# Antibody Fv variants against a putative redox protein

The target is a putative redox protein, regulator of disulfide bond formation, from Alphaproteobacteria.

Target sequence: MTTADRELDVRGLQCPLPVLRARKILLSMRAGEVLCVLADDPMAAIDLPHFCHENGHLHLGLTHLDGAQLHRIRRGPDRT

Starting Fv, numbered sequentially along each chain: VH: QITLKESGPTLVKPTQTLTLTCTVSGFSETIKLDHWIRQPPGKALEWLGVILNSGKTKYNAAFMSRLTITKDNSKNQVVLTMNNMDPVDTATYYCARIHLAVGTLAYWGQGTLVTVSS VL: DIQMTQSPSSLSASVGDRVTITCKASQDISKYLAWYQQKPGKAPKLLIYDADTRFTGVPDRFSGSGYGTDFTFTISSLQPEDIATYFCQQHDRLPGTFGQGTKLEIK

This is the structural model for those sequences.
Amino acid sequence: MTTADRELDVRGLQCPLPVLRARKILLSMRAGEVLCVLADDPMAAIDLPHFCHENGHLHLGLTHLDGAQLHRIRRGPDRT
Amino acid sequence: QITLKESGPTLVKPTQTLTLTCTVSGFSETIKLDHWIRQPPGKALEWLGVILNSGKTKYNAAFMSRLTITKDNSKNQVVLTMNNMDPVDTATYYCARIHLAVGTLAYWGQGTLVTVSS
Amino acid sequence: DIQMTQSPSSLSASVGDRVTITCKASQDISKYLAWYQQKPGKAPKLLIYDADTRFTGVPDRFSGSGYGTDFTFTISSLQPEDIATYFCQQHDRLPGTFGQGTKLEIK
């Protein structure tokens, strides 16, 4: 249906809001699904990869969009 | 089914303005990055520009003086306008959309050949 | 802008051969390199993204590798339907620049 399983637009939001919003959505997703996050806070380019590492999600990559970043995050395995 | 389709004139005279429309269907996403790319016959692909769902644009510097990309969200359309066409602008013009999970162009229109000639 | 240089510009090979095409970026693009197939009169089709990841539905004879500036695309056993032009493209940042293409023909 869509080119990502979930989308999150957090442009205009600053640390810690991009990570907090991404965490909430990832918790509602199934393992292996992809969240795409559009952010413009420079700290998100550091914080989102760190968050993924600490919480068992895979930061697939990002694309630089001239003043913004498009992050691709694969939801990690379920804990059972 | 995700589709993109280019429409507009196939023959343009030198100095005229080209207007092409890309109609997009089958997408339900809110983050949209729509591109125009062209390919002169037998030559490499040339990136022209992109428009974000916000309306913000970025253009290839070589074309930015005569290139405008706009969109109409109510019609799911992305419009290319290129002024002062010249025979060297003869090319197949494609619209394409970024696949968000991939981070690059997986969805392309079929293309439309635009010939610029007297 | 990041320039992408492909080699060779054309290539002729037999069915069953291993085919290798290279792409060099003018600056570090990490893993963000894609490969496209284009048949005459058709739009490009995405084969590989993130240097080594096959797009959905792409046969496993198509593969890619590389990191940084030097990238390789391989067809492990050439099939008749693989006659096409192949392009690399960086997807690290806008504008997503393309290589000049490699025209592949079968002997």

All structures, and every judgement of whether an edit strengthens, weakens or maintains binding, come from computation rather than experiment.

## 1. Light-chain D50->T

Light-chain D50, in CDR-L2, forms a salt bridge with target R72. With threonine in its place, the modelled interaction gets weaker, and the starting design remains the running best. The variant cannot be placed reliably on the target, but a neutral side chain cannot pair charges with arginine, which probably explains the loss.

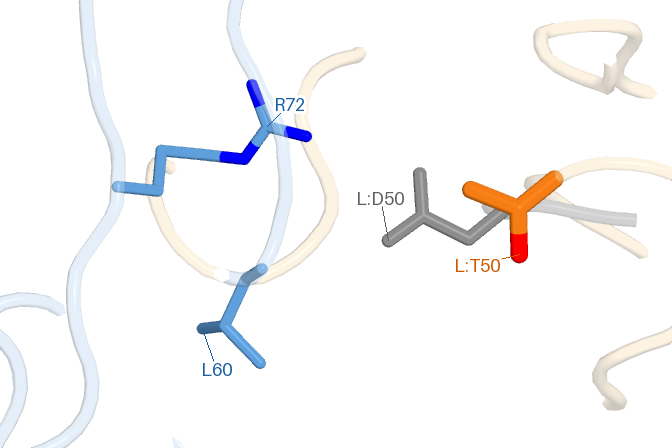
Light-chain D50->T near target L60 and R72, with the old side chain in gray, the new one in orange and target residues in blue. Dashes in these pictures mark polar contacts in a single prediction; the discussion ignores those that don't recur across predictions.

## 2. Light-chain D92->Y

In CDR-L3, light-chain D92 shares a backbone-to-backbone hydrogen bond with target H64. Tyrosine is predicted to be harmless but no improvement, and is not carried forward. The bond persists, as main-chain bonds often do, and the ring's added packing against H64 appears to contribute little.

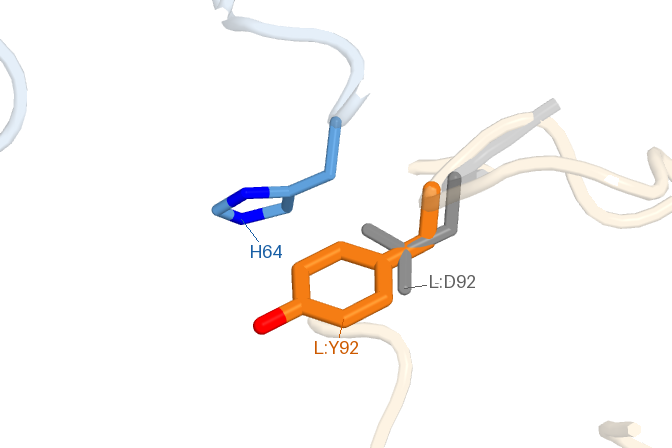
Light-chain D92->Y beside target H64.

## 3. Heavy-chain L100->W

Heavy-chain L100, in CDR-H3, rests against target T3, E7, C36 and L70, while its backbone hydrogen-bonds to T3. Tryptophan makes the modelled interaction much weaker, so leucine stays. No dependable bound structure emerges; the indole is plausibly too large for the space between the target's N-terminal segment and its strands.

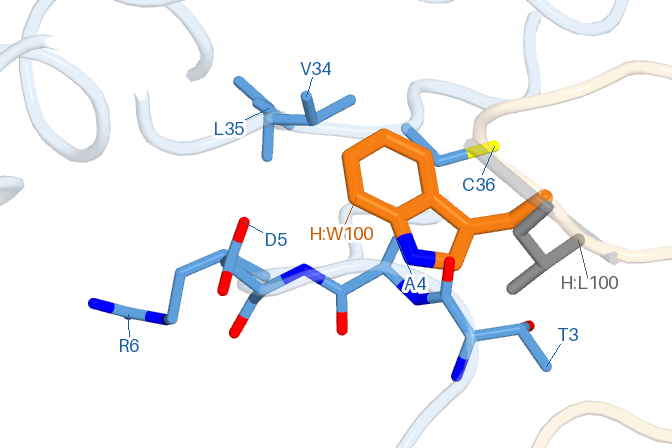
Heavy-chain L100->W laid onto the earlier design's pose, with target T3 to R6 and V34 to C36.

## 4. Heavy-chain H99->W

The neighbouring heavy-chain H99 lies against target T3 and hydrogen-bonds to its backbone. Predicted binding is about the same with tryptophan, and the edit is not kept. W99 reproduces both contacts, perhaps because both side chains offer a flat ring bearing an NH group.

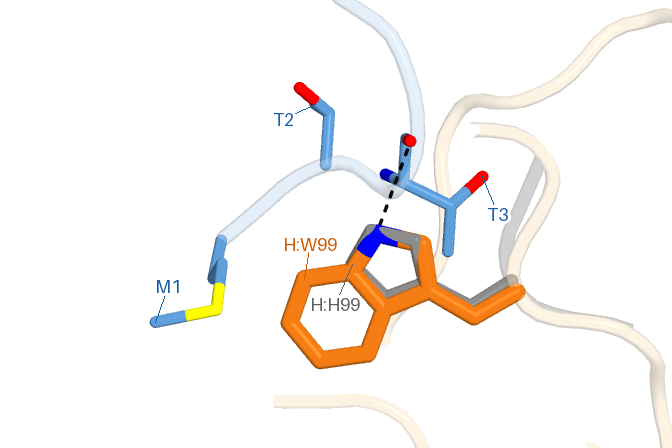
Heavy-chain H99->W with target M1, T2 and T3.

## 5. Heavy-chain I98->L

Heavy-chain I98, in CDR-H3, only grazes target T3. The modelled interaction gets stronger with leucine, and this design becomes the running best. L98 makes marginal contact with target T3 and L70, and heavy-chain A101 now meets target A4. These small changes do not clearly explain the gain, though moving the side-chain branch away from the backbone may help the loop settle.

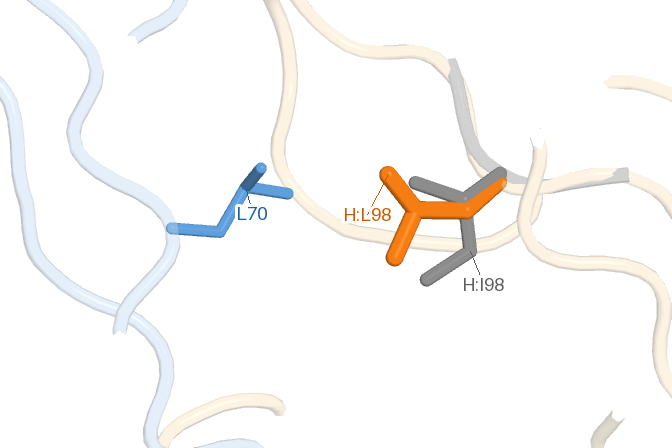
Heavy-chain I98->L near target L70.

## 6. Heavy-chain S54->D

Heavy-chain S54, in CDR-H2, is just within reach of target R11, a loop residue. Aspartate is predicted to be very helpful and joins heavy-chain L98 in the running best. D54 forms a salt bridge with R11, while heavy-chain A101 loses its contact with target A4. Turning a glancing neutral contact into a charge pair is the likely source of the gain.

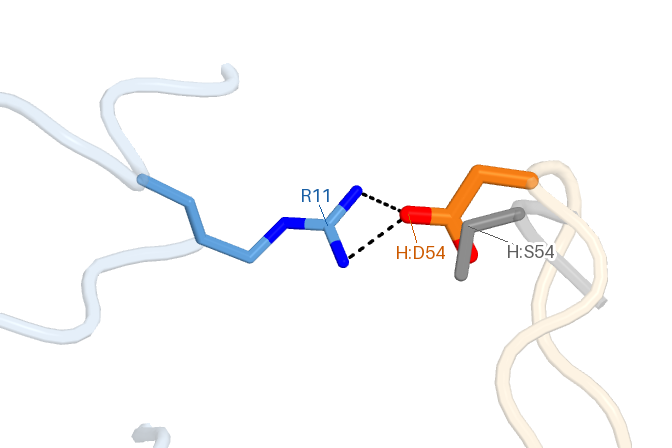
Heavy-chain S54->D beside target R11.

## 7. Light-chain G96->F

Light-chain G96, in CDR-L3, has no persistent contact with the target. Phenylalanine strengthens the modelled interaction and is carried forward with heavy-chain L98 and D54.

The ring lies against target T63, probably filling space that glycine leaves empty. In the heavy chain, I31 gains contact with target D9, the G103 backbone bonds to target T63, and K58 exchanges its salt bridge with target D66 for a hydrogen bond to that residue's backbone. These adjustments may also contribute.

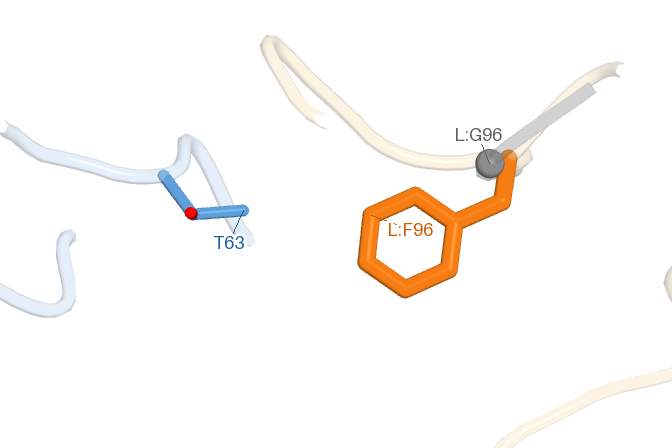
Light-chain G96->F beside target T63.

## 8. Heavy-chain I31->K

In CDR-H1, heavy-chain I31 contacts target E7, D9 and L38, and its backbone bonds to E7. Lysine is predicted to be very harmful and is dropped. The model finds no convincing binding arrangement. Despite the nearby acidic residues, the site seems to need a nonpolar side chain against L38, where burying a charge would be costly.

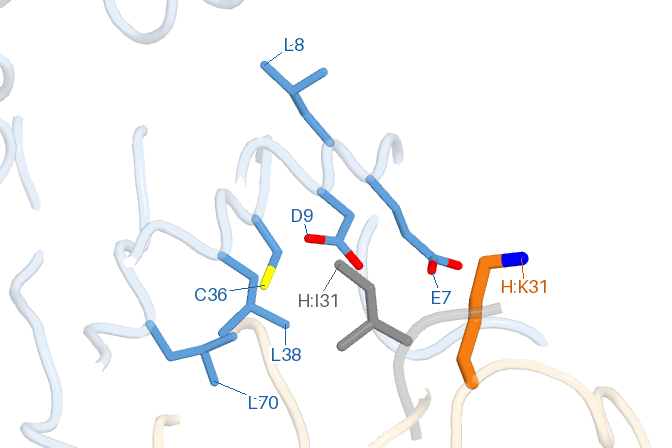
Heavy-chain I31->K laid onto the earlier design's pose, with target E7, L8, D9, C36, L38 and L70.

## 9. Heavy-chain L100->D

This design places aspartate where heavy-chain L100 meets target T3, E7, C36 and L70. The modelled interaction becomes far weaker, leaving the running best unchanged.

D100 hydrogen-bonds to target T3 and the A4 backbone and still touches C36, but it loses L70 and brings a negative charge close to E7. Heavy-chain G26 and S28 lose their bonds to target M1, while heavy-chain H99 and A101 gain contacts along the target's N terminus. Repulsion and lost hydrophobic packing probably outweigh the additions.

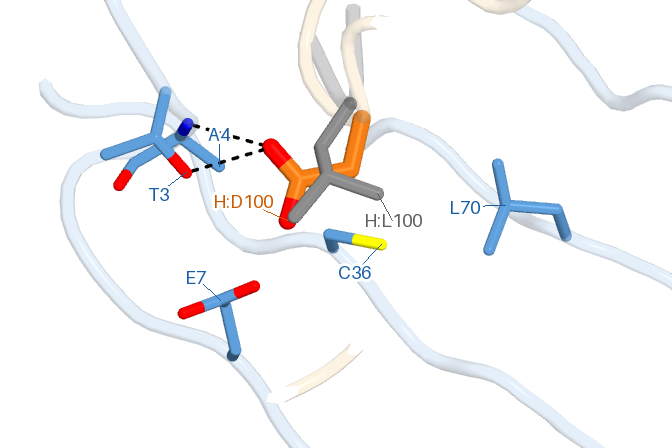
Heavy-chain L100->D among target T3, A4, E7, C36 and L70.

## 10. Heavy-chain L100->I

Heavy-chain L100, with the same packing partners and its backbone bond to target T3, is now replaced by its isomer. The edit is predicted to be harmful, and leucine is retained.

I100 contacts target A4, E7, C36 and L70 but lacks the bond to T3. Heavy-chain A101 gains packing against target T3 and A4, and heavy-chain G26 and S28 again release target M1. Hydrophobicity alone thus seems insufficient: branching next to the backbone may displace the target's N-terminal segment.

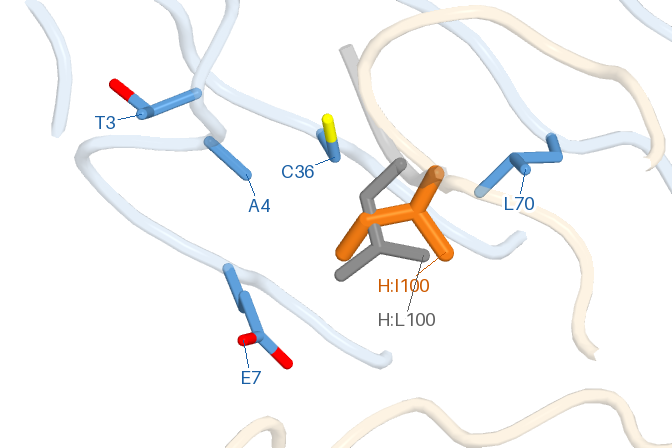
Heavy-chain L100->I among target T3, A4, E7, C36 and L70.

## 11. Heavy-chain G103->Y

Heavy-chain G103, in CDR-H3, hydrogen-bonds through its backbone to target T63. Tyrosine greatly weakens the modelled interaction and is rejected. Y103 bonds to T63 and lies against both T63 and target R72, but heavy-chain V102 loses its backbone bond to R72, and heavy-chain I31 loses contact with target D9. The bulky ring may distort a loop that depends on glycine's size or flexibility.

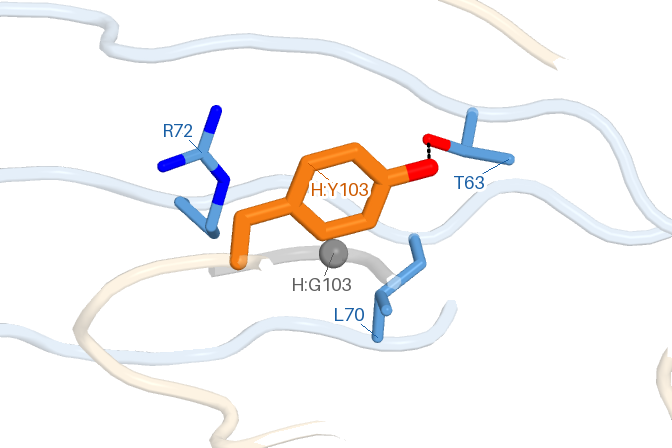
Heavy-chain G103->Y with target T63, L70 and R72.

## 12. Heavy-chain N53->Y

Heavy-chain N53, in CDR-H2, brushes target D9 and R11. Tyrosine leaves predicted binding essentially unchanged and is not adopted. Y53 rests against D9 and hydrogen-bonds to it, but the cost of displacing water from an acidic residue may cancel the benefit.

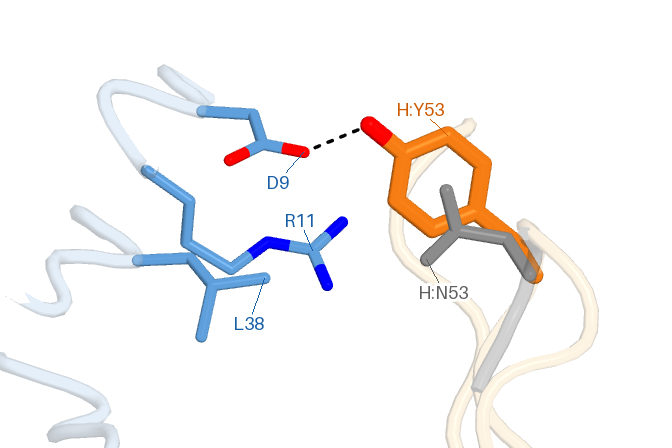
Heavy-chain N53->Y with target D9, R11 and L38.

## 13. Light-chain D50->E

This edit lengthens light-chain D50, the salt-bridge partner of target R72, by one methylene group. It is predicted to be very harmful, so aspartate stays.

E50 still pairs with R72, yet heavy-chain V102 loses its backbone bond to that arginine and heavy-chain A101 no longer meets target V34. Heavy-chain E29 moves clear of the like-charged target E7, apparently without compensating. Together with the threonine design, this suggests that both charge and length matter for positioning R72 against CDR-H3.

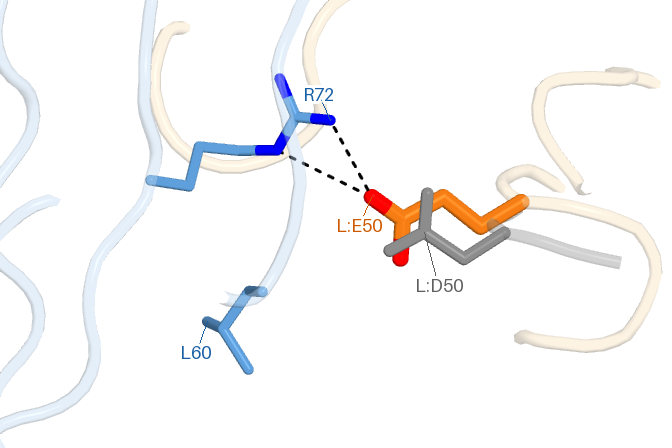
Light-chain D50->E near target L60 and R72.

## 14. Heavy-chain K56->H

In the running best, heavy-chain K56 of CDR-H2 holds its positive charge near target R11. The modelled interaction is similar with histidine, which is not carried forward. H56 makes only faint contact with R11, suggesting that any repulsion from lysine is minor.

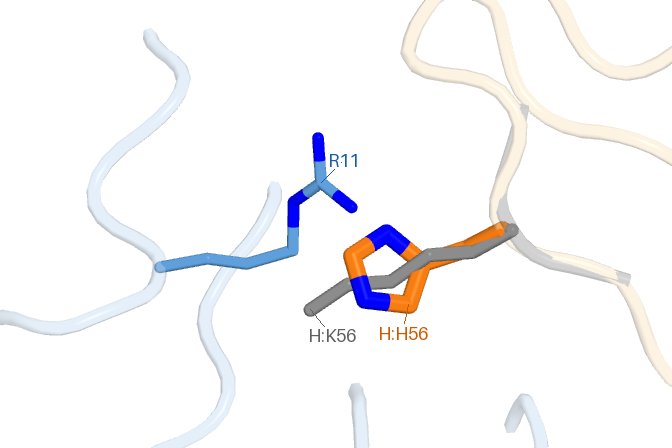
Heavy-chain K56->H near target R11.

## 15. Heavy-chain K58->H

Heavy-chain K58, also in CDR-H2, lies against target D66 and bonds to its backbone. Histidine is predicted to be harmless, and the running best stands. H58 keeps the D66 packing and bonds instead to the backbone of target L65, apparently an even exchange.

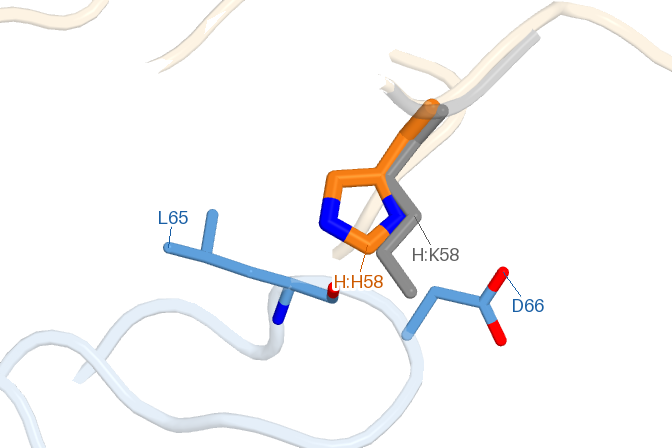
Heavy-chain K58->H with target L65 and D66.

## 16. Light-chain R93->W

Light-chain R93, in CDR-L3, rests against target H64. With tryptophan, predicted binding holds about level, and arginine is kept. W93 contacts the same histidine, so the position seems to supply a packing surface without requiring a charge.

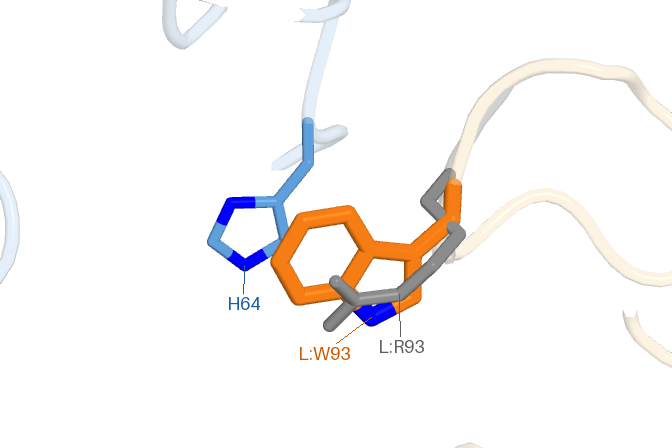
Light-chain R93->W beside target H64.

## Final design and predicted preferences

The best design overall combines heavy-chain S54->D/I98->L with light-chain G96->F. Its modelled interaction is much stronger than that of the starting design, and its interface is predicted with confidence.

Final Fv: VH: QITLKESGPTLVKPTQTLTLTCTVSGFSETIKLDHWIRQPPGKALEWLGVILNDGKTKYNAAFMSRLTITKDNSKNQVVLTMNNMDPVDTATYYCARLHLAVGTLAYWGQGTLVTVSS VL: DIQMTQSPSSLSASVGDRVTITCKASQDISKYLAWYQQKPGKAPKLLIYDADTRFTGVPDRFSGSGYGTDFTFTISSLQPEDIATYFCQQHDRLPFTFGQGTKLEIK

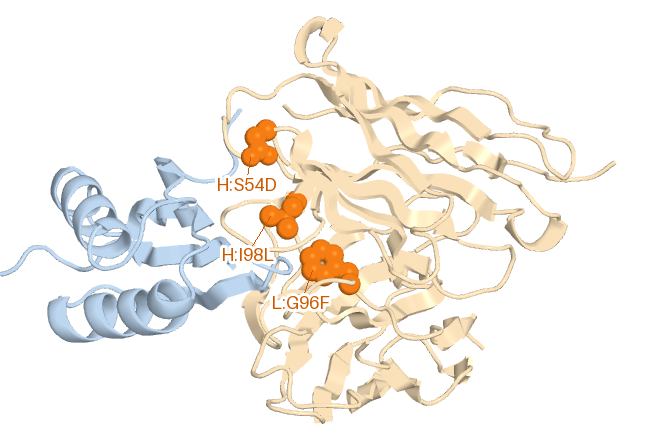
The final complex, with the target in pale blue, the binder in pale orange and side chains that differ from the start as orange spheres.

The predictions favor closely fitted nonpolar side chains over the target's strands: heavy-chain L100 against target C36 and L70, heavy-chain I31 against target L38, and light-chain F96 against target T63. Leucine is also preferred to isoleucine at heavy-chain position 98. Target R11 and R72 are best served, among the residues tried, by aspartates at heavy-chain position 54 and light-chain position 50, respectively. Hydrogen bonds from the binder's backbone to target M1, T3, E7, T63, H64 and R72 support these contacts.

Heavy-chain positions 53, 56, 58 and 99 and light-chain positions 92 and 93 each accept the ring-bearing replacement tried, without predicted gain. The predictions disfavor a charge in place of heavy-chain I31 or L100, extra bulk at heavy-chain L100 or G103, altered branching at heavy-chain L100, and a neutral or longer replacement for light-chain D50.